Fitting a nanobody to a spore coat protein U domain

An isoleucine on one strand of the target has residues from all three binding loops of a nanobody gathered around it. The target is a spore coat protein U domain-containing protein from a Vulcanimicrobiota bacterium, and the nanobody has 116 residues. Every structure and outcome here is computed rather than measured, so real binding may differ.

Target sequence: MHRPLATVLLLTALVVPATARARNVSRFGVNIISCVVNSNGGNLTNGVNLVYYNTHDSAATEVDFRVNYKGQHYLLIDKGTFTRGAQINHNLTNSLTGQPWYGPAPKLCRVERVYLANGTALY

Starting binder: QVQLQESGGGLVQAGGSLRLSCVASGRISSDSSMVWFRQAPGKERKFVAAIRRGDPFYAESVKGRFTISRDNAKNTVHLQMNSLKPEDTAVYYCHSFNEYTGEHYWGKGTQVTVSS

Backbone model:
């Protein structure tokens, strides 16, 4: 309960509505544990290996990752049923040729959007 | 700049155990993940295990056999590997990743060889 304190006023101290506040409280409730490139020199399996987990009570049905790699931004999309706390380890790619996914880890990996099974979208 | 150094690799018979250690030479945020990867010859590098704020994460192929732990006071992460199989033969790399800053650090790897 406490921790629930926000009691006061409780909740209305901010101009931010509940749905907007969820966007501001966390990086959409999905934590990235590892973000590295997997490559076989142009193989179709070349891409980004992402390890992450969902912290929401509702399952995530889609997580979109923004990845900055070699000066370009890529959107990598993972769809499924990702329950709270489940460890997700997926290779994601947007390439039919395995380019540009070879070499060092991306300079930026962040969650861009999350869609939850309860109908909420966070972005 | 942080440097990571792995140790504890070697040759062991199937069914045996090894304990890997990774020591960091500088400060690693408590929000950083400490990660073990492995790479067999001719294969892609694969996630093995990670720990972040005391929460462990494991690849399915190692669950129940490997245990990751972290000693923040000593700037060290360990990978206890039990019930080793020839399939576990690889170079094991220690890795540090902070999702908030984007910082990555890699060790140079330690060889683990499991003979049948």

That isoleucine is the target's I33. Numbering runs sequentially along each chain, with no antibody scheme, and the binder's loops are CDR1, CDR2 and CDR3. Substitutions are always in the binder, and the residues they touch are the target's. Each mutant is made from the reference, the best design so far, and compared with it.

We begin in CDR3 with F to M at position 97 and G to A at 102. F97 lies along the target's strand from I32 to C35, while G102 grazes K107. Does the mutant gain or lose predicted affinity?

Result: It loses a great deal and is dropped. The model cannot place it reliably. A flexible methionine may cover the strand less well than a flat ring, though the alanine could also be responsible.

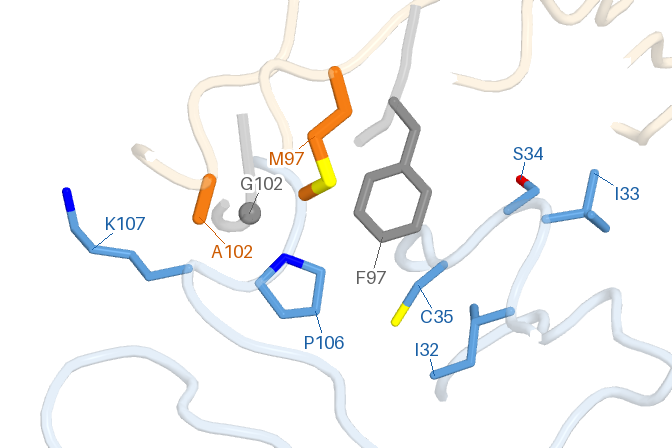
F to M at 97 and G to A at 102 near target I32 to C35 and K107, with old side chains gray, new ones orange and target residues blue. Only one of the repeated predictions is pictured each time, with dashes for its possible hydrogen bonds; a bond that most other predictions lack is treated as absent in the text.

Next come F to L at position 57, in CDR2, and E to L at 99, in CDR3. F57 rests on target I33, Y53 and Q87. E99 lies against N31 and I32 and hydrogen bonds to the I32 backbone. Would predicted binding get stronger?

Result: No, it would weaken sharply, with no dependable pose, so the reference stays. Leucine cannot make the side-chain hydrogen bond at 99, which is one plausible cost.

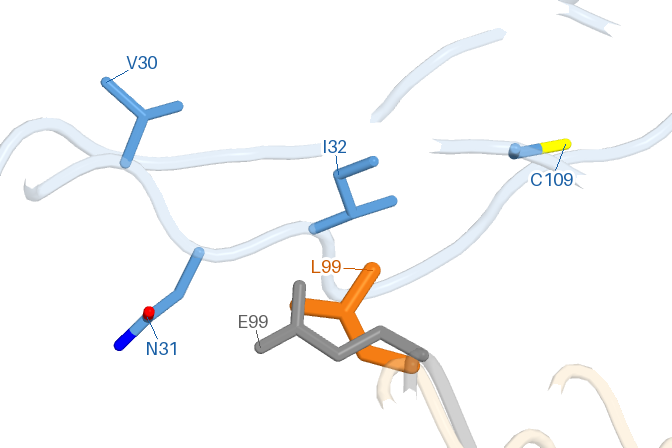
E to L at 99, beside target N31 and I32.

Now take R to L at position 52, in CDR2, and Y to F at 100, in CDR3. R52 leans on target I33 and hydrogen bonds to Y53, and Y100 only brushes N31. Is this a worse binder in the model?

Result: No, it is predicted to bind better and becomes the reference. L52 only skims N31, I33 and Y53, but F100 settles against N24, V25 and S26. Elsewhere, binder R45 gains a bond to the V37 backbone and H104 loses one to P106. The ring's new packing may outweigh the lost bonds, though neither substitution is tested alone.

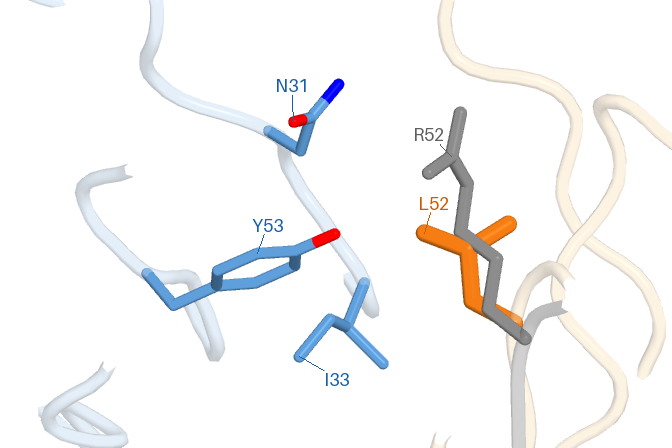
R to L at 52, with target N31, I33 and Y53.

Consider F to I at position 57, F to M at 97 and H to Y at 104. F57 covers target I33, Y53 and Q87, while in CDR3, F97 touches I32 and H104 touches A105. Does this raise, lower or preserve predicted binding?

Result: It lowers it greatly, and the mutant is set aside without a trustworthy pose. Removing both phenylalanine rings may leave too little packing on the target's strands.

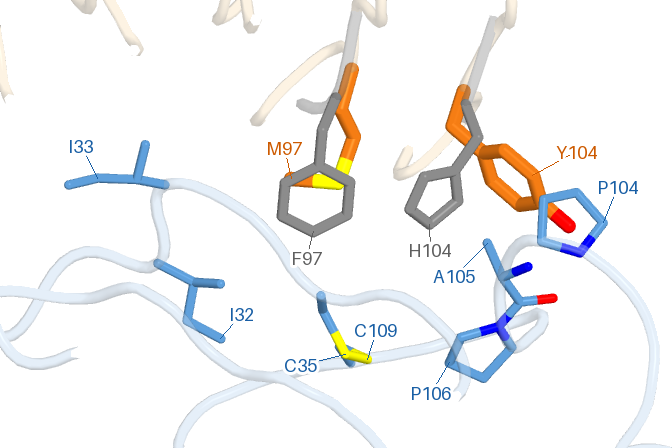
F to M at 97 and H to Y at 104, near target I32, C35 and A105.

Another mutant carries S to Q at position 33, Y to I at 58 and F to I at 97. The binder's S33, in CDR1, sits against target I33 and hydrogen bonds to its backbone. Y58, in CDR2, bonds through its own backbone to Q87, and F97 touches I32. Is affinity expected to rise or fall?

Result: It is expected to fall steeply, and the reference holds. No clear pose emerges. Glutamine may be too long for the serine's spot, but the other substitutions cloud the cause.

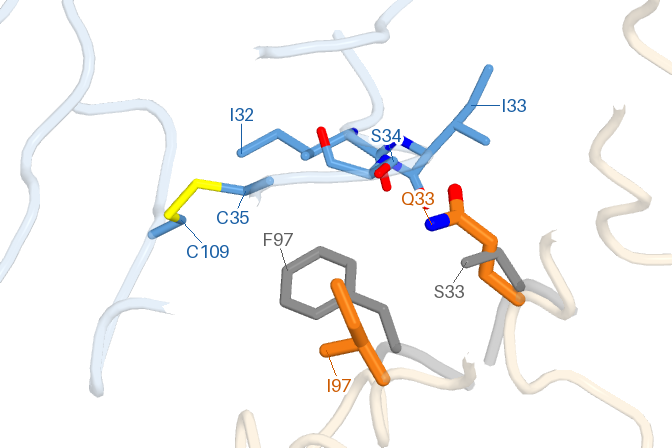
F to I at 97 and S to Q at 33, along target I32 to C35.

Suppose we make S to K at position 33, F to Y at 57 and F to Q at 100. S33 bonds to the target's I33 backbone, F57 meets I33, Y53 and Q87, and F100 covers N24 to S26. Would modelled binding strengthen?

Result: No, it would be far weaker, and none of these is kept. With the pose uncertain, a crowded lysine and a missing ring at 100 are both possible explanations.

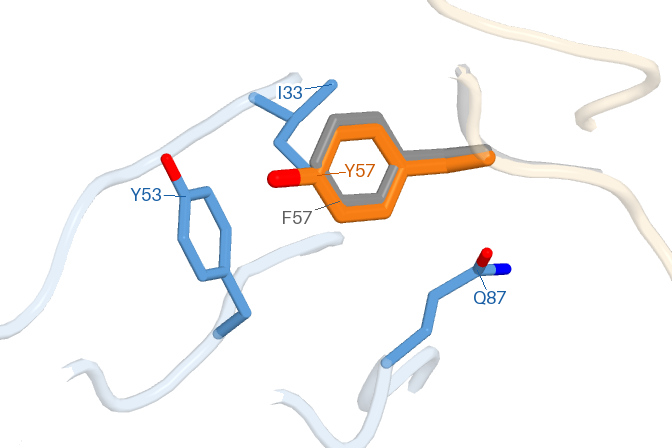
F to Y at 57, with target I33, Y53 and Q87.

Then come Y to F at position 58 and H to Q at 104. Y58 makes its backbone bond to target Q87, and H104 rests on A105. Is predicted binding worse than the reference's?

Result: No, it is better, and both substitutions carry forward. F58 keeps the Q87 bond, which needs no particular side chain, and Q104 hydrogen bonds to the P106 backbone. Binder R53 gains a bond to N24 as R45 loses its bond to V37. Glutamine's flexible amide may reach the target backbone more easily than histidine does.

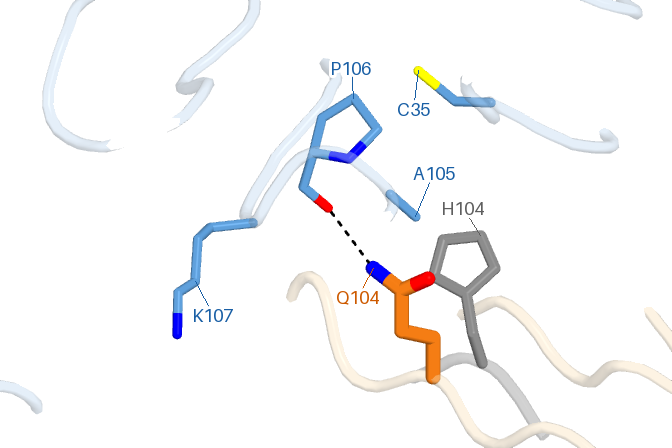
H to Q at 104, near target C35, A105 and P106.

Consider F to K at position 57 and H to V at 95. F57 lies on target I33, Y53 and Q87, and H95, in CDR3, has slight contact with V36. What happens to predicted binding?

Result: It drops a long way, leaving the reference in place. The model finds no convincing arrangement. A positive charge may sit poorly against I33 and Y53, or the histidine may matter more than its light contact suggests.

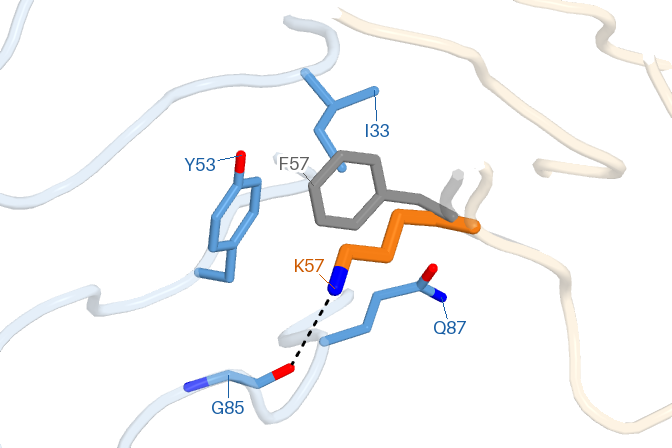
F to K at 57, facing target I33, Y53 and Q87.

Now try S to I at position 33, F to I at 97 and F to L at 100. S33 bonds to the target's I33 backbone, F97 contacts I32, S34 and C35, and F100 lies on N24 to S26. Does the mutant gain or lose computed affinity?

Result: It loses heavily, has no reliable pose and is discarded. All three new side chains are hydrophobic, which apparently does not make up for a hydroxyl and two rings.

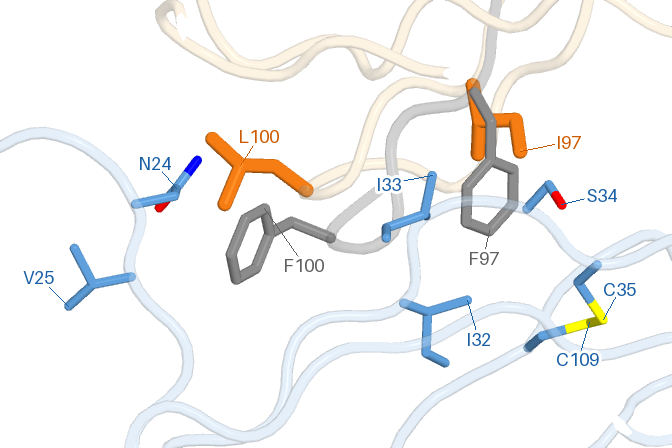
F to I at 97 and F to L at 100, near target I32 to C35, N24 and V25.

The next mutant has P to S at position 56, F to Y at 58 and F to Y at 100. P56, in CDR2, has no lasting target contact, F58 bonds by its backbone to Q87, and F100 covers N24 to S26. Would predicted binding get stronger?

Result: No, it would weaken, so the reference stands. S56 makes no steady contact either, and Y58 keeps the Q87 bond. Y100 hydrogen bonds to N31 and the backbones of N24 and S26, but packs only against N24. The contacts do not clearly explain the loss; burying a hydroxyl or loosening the proline's loop might cost more than the bonds return.

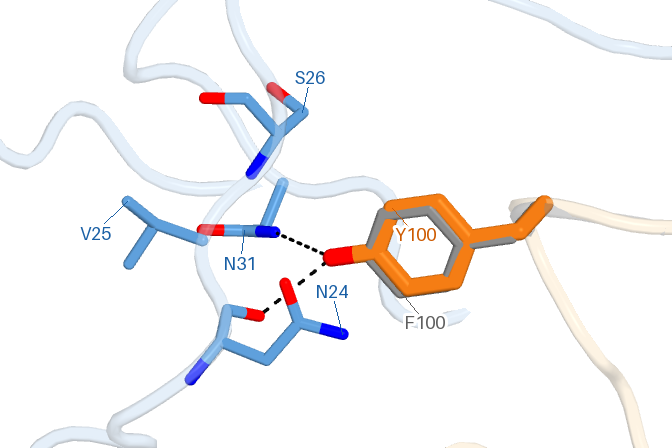
F to Y at 100, with target N24, V25, S26 and N31.

Take D to F at position 31, F to G at 97 and F to W at 100. The binder's D31, in CDR1, hydrogen bonds to target N24. F97 touches I32, S34 and C35, and F100 touches N24 to S26. Is this binder expected to be worse?

Result: Yes, much worse, and it is dropped. The model cannot settle on a pose. Glycine probably leaves a gap over the strand, while two larger side chains may crowd N24.

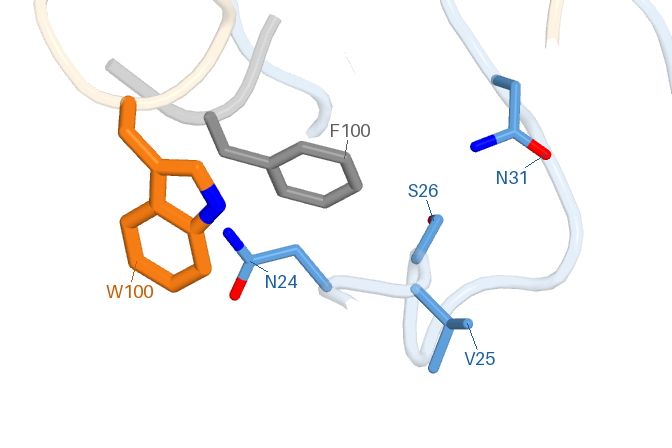
F to W at 100, beside target N24 to S26 and N31.

Consider M to L at position 34, E to Q at 99 and G to F at 102. M34, in CDR1, makes no consistent target contact. E99 packs against N31 and I32, bonding to N31 and the I32 backbone, and G102 grazes K107 and L108. Is predicted binding raised, lowered or preserved?

Result: It is raised, giving a new reference. L34 still has no steady contact, Q99 keeps both hydrogen bonds, and F102 lies on L108 and C109, although binder R53 loses its bond to the N24 backbone. Covering a hydrophobic patch that glycine left open is a likely contributor.

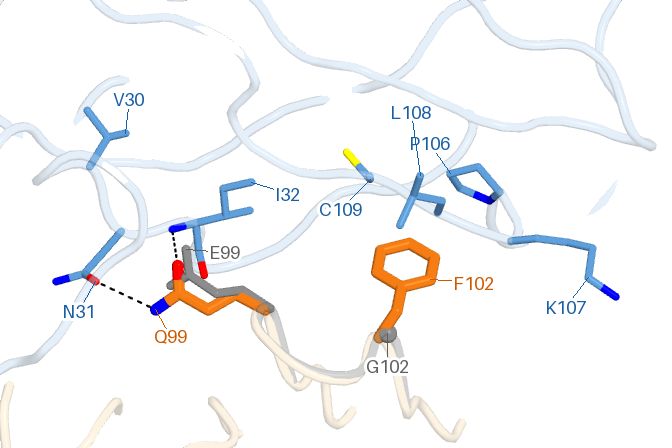
E to Q at 99 and G to F at 102, with target N31, I32, L108 and C109.

Next are V to A at position 35, R to G at 53 and F to Q at 57. The binder's V35, in CDR1, touches target S34. R53, in CDR2, rests on N24 and bonds to it, and F57 contacts R21, I33, Y53 and Q87. Does the mutant gain or lose modelled affinity?

Result: It gains, and all three substitutions are kept. A35 loses its contact and G53 hardly reaches N24, but Q57 still lies on I33 and Y53 and adds a hydrogen bond to Q87. In the framework, R45 bonds to V37 and S39, and F47 reaches Q87. An amide may suit this partly polar patch, and the smaller neighbors may let the binder reseat.

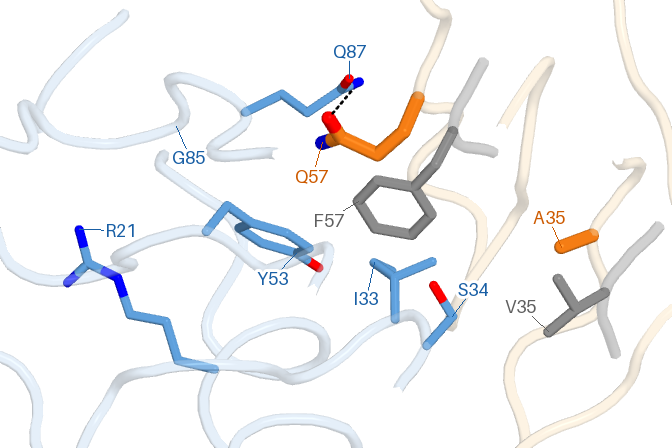
F to Q at 57 and V to A at 35, near target I33, S34, Y53 and Q87.

Suppose we make D to N at position 31 and F to I at 97. D31 bonds to target N24, and F97 spans I32 to C35. Would binding be expected to strengthen?

Result: No, it is expected to weaken greatly, and the reference stays. There is no credible pose. Asparagine can still hydrogen bond, so suspicion falls on the lost ring, though the aspartate's charge could matter too.

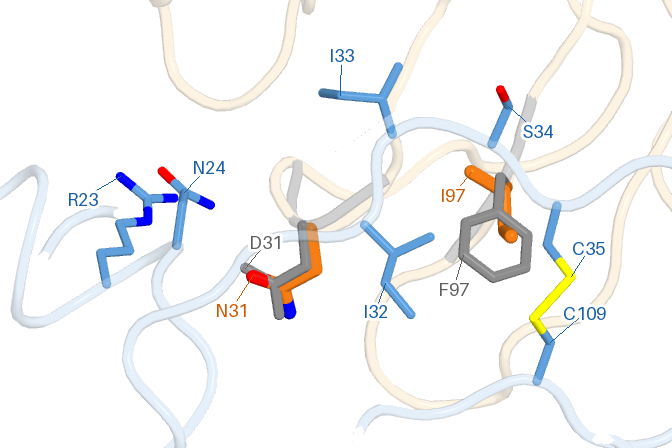
F to I at 97 and D to N at 31, with target I32 to C35 and N24.

Now take Q to H at position 99 and F to D at 102. Q99 bonds to target N31 and the backbones of N24 and I32, and F102 covers L108, C109 and R110. Is this a worse binder by prediction?

Result: Yes, far worse, with no secure placement, and it is not kept. Aspartate might pair with R110 but cannot cover L108, and histidine may not reproduce glutamine's bonds.

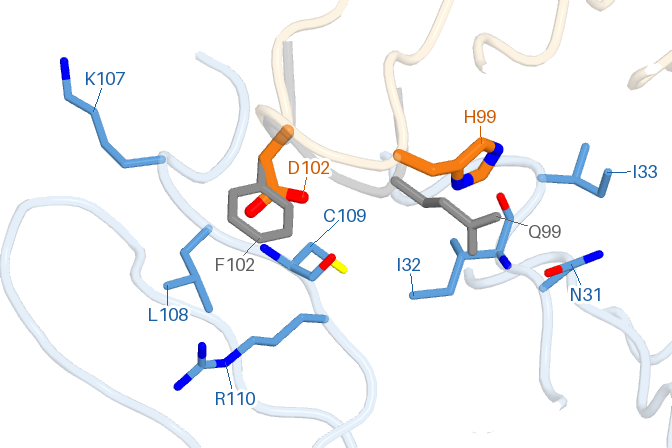
Q to H at 99 and F to D at 102, near target N31, I32 and L108 to R110.

Consider S to L at position 33 and H to F at 95. S33 nestles against target I33 and bonds to its backbone, while H95 brushes S34 and V36. Where does predicted binding go?

Result: It falls sharply, and the reference is unchanged. The pose is again unresolved. Leucine adds bulk and removes the hydroxyl, a plausible cause that cannot be separated from the change at 95.

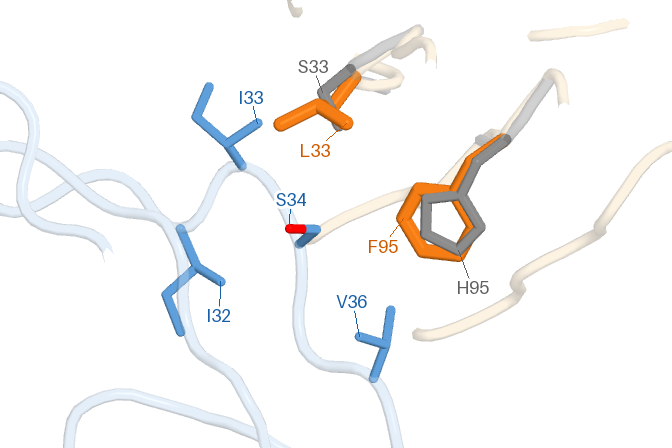
S to L at 33 and H to F at 95, along target I32, I33, S34 and V36.

The best design is therefore the mutant that introduced A35, G53 and Q57. It also inherits L34, L52, F58, Q99, F100, F102 and Q104. It has a confidently modelled interface and is predicted to bind far better than the start.

Final binder: QVQLQESGGGLVQAGGSLRLSCVASGRISSDSSLAWFRQAPGKERKFVAAILGGDPQFAESVKGRFTISRDNAKNTVHLQMNSLKPEDTAVYYCHSFNQFTFEQYWGKGTQVTVSS

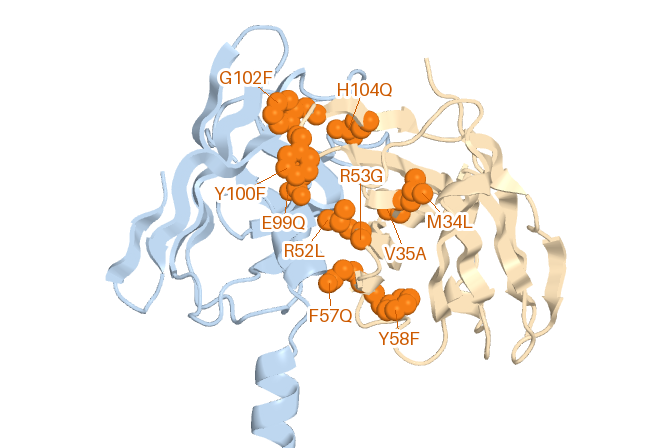
The final complex, with the target pale blue, the binder pale orange and side chains that differ from the start as orange spheres.

What does this target want? The predictions favor a binder that both covers the strand from N31 to V36 and hydrogen bonds to its backbone. That means phenylalanine at binder position 97, a small serine at 33, and glutamine at 99 and 104, whose amides reach the backbones of I32 and C35. Around this core they favor phenylalanine at 100 against target S26 and at 102 against L108 to R110, leucine at 52 on I33, and glutamine at 57 to pack on I33 and Y53 while bonding to Q87. Binder D31 holds N24, and framework residues F37, E44, R45, F47 and W106 extend the interface across V36, the following loop and V51.

The predictions argue against replacing the ring at 97 or enlarging the serine at 33, since every mutant doing either fares far worse. Mutants that replace F100, D31 or H95, or put a charge at 57 or 102, also lose predicted affinity. Because substitutions always come in groups, these are patterns across mutants, and no single position's effect is established.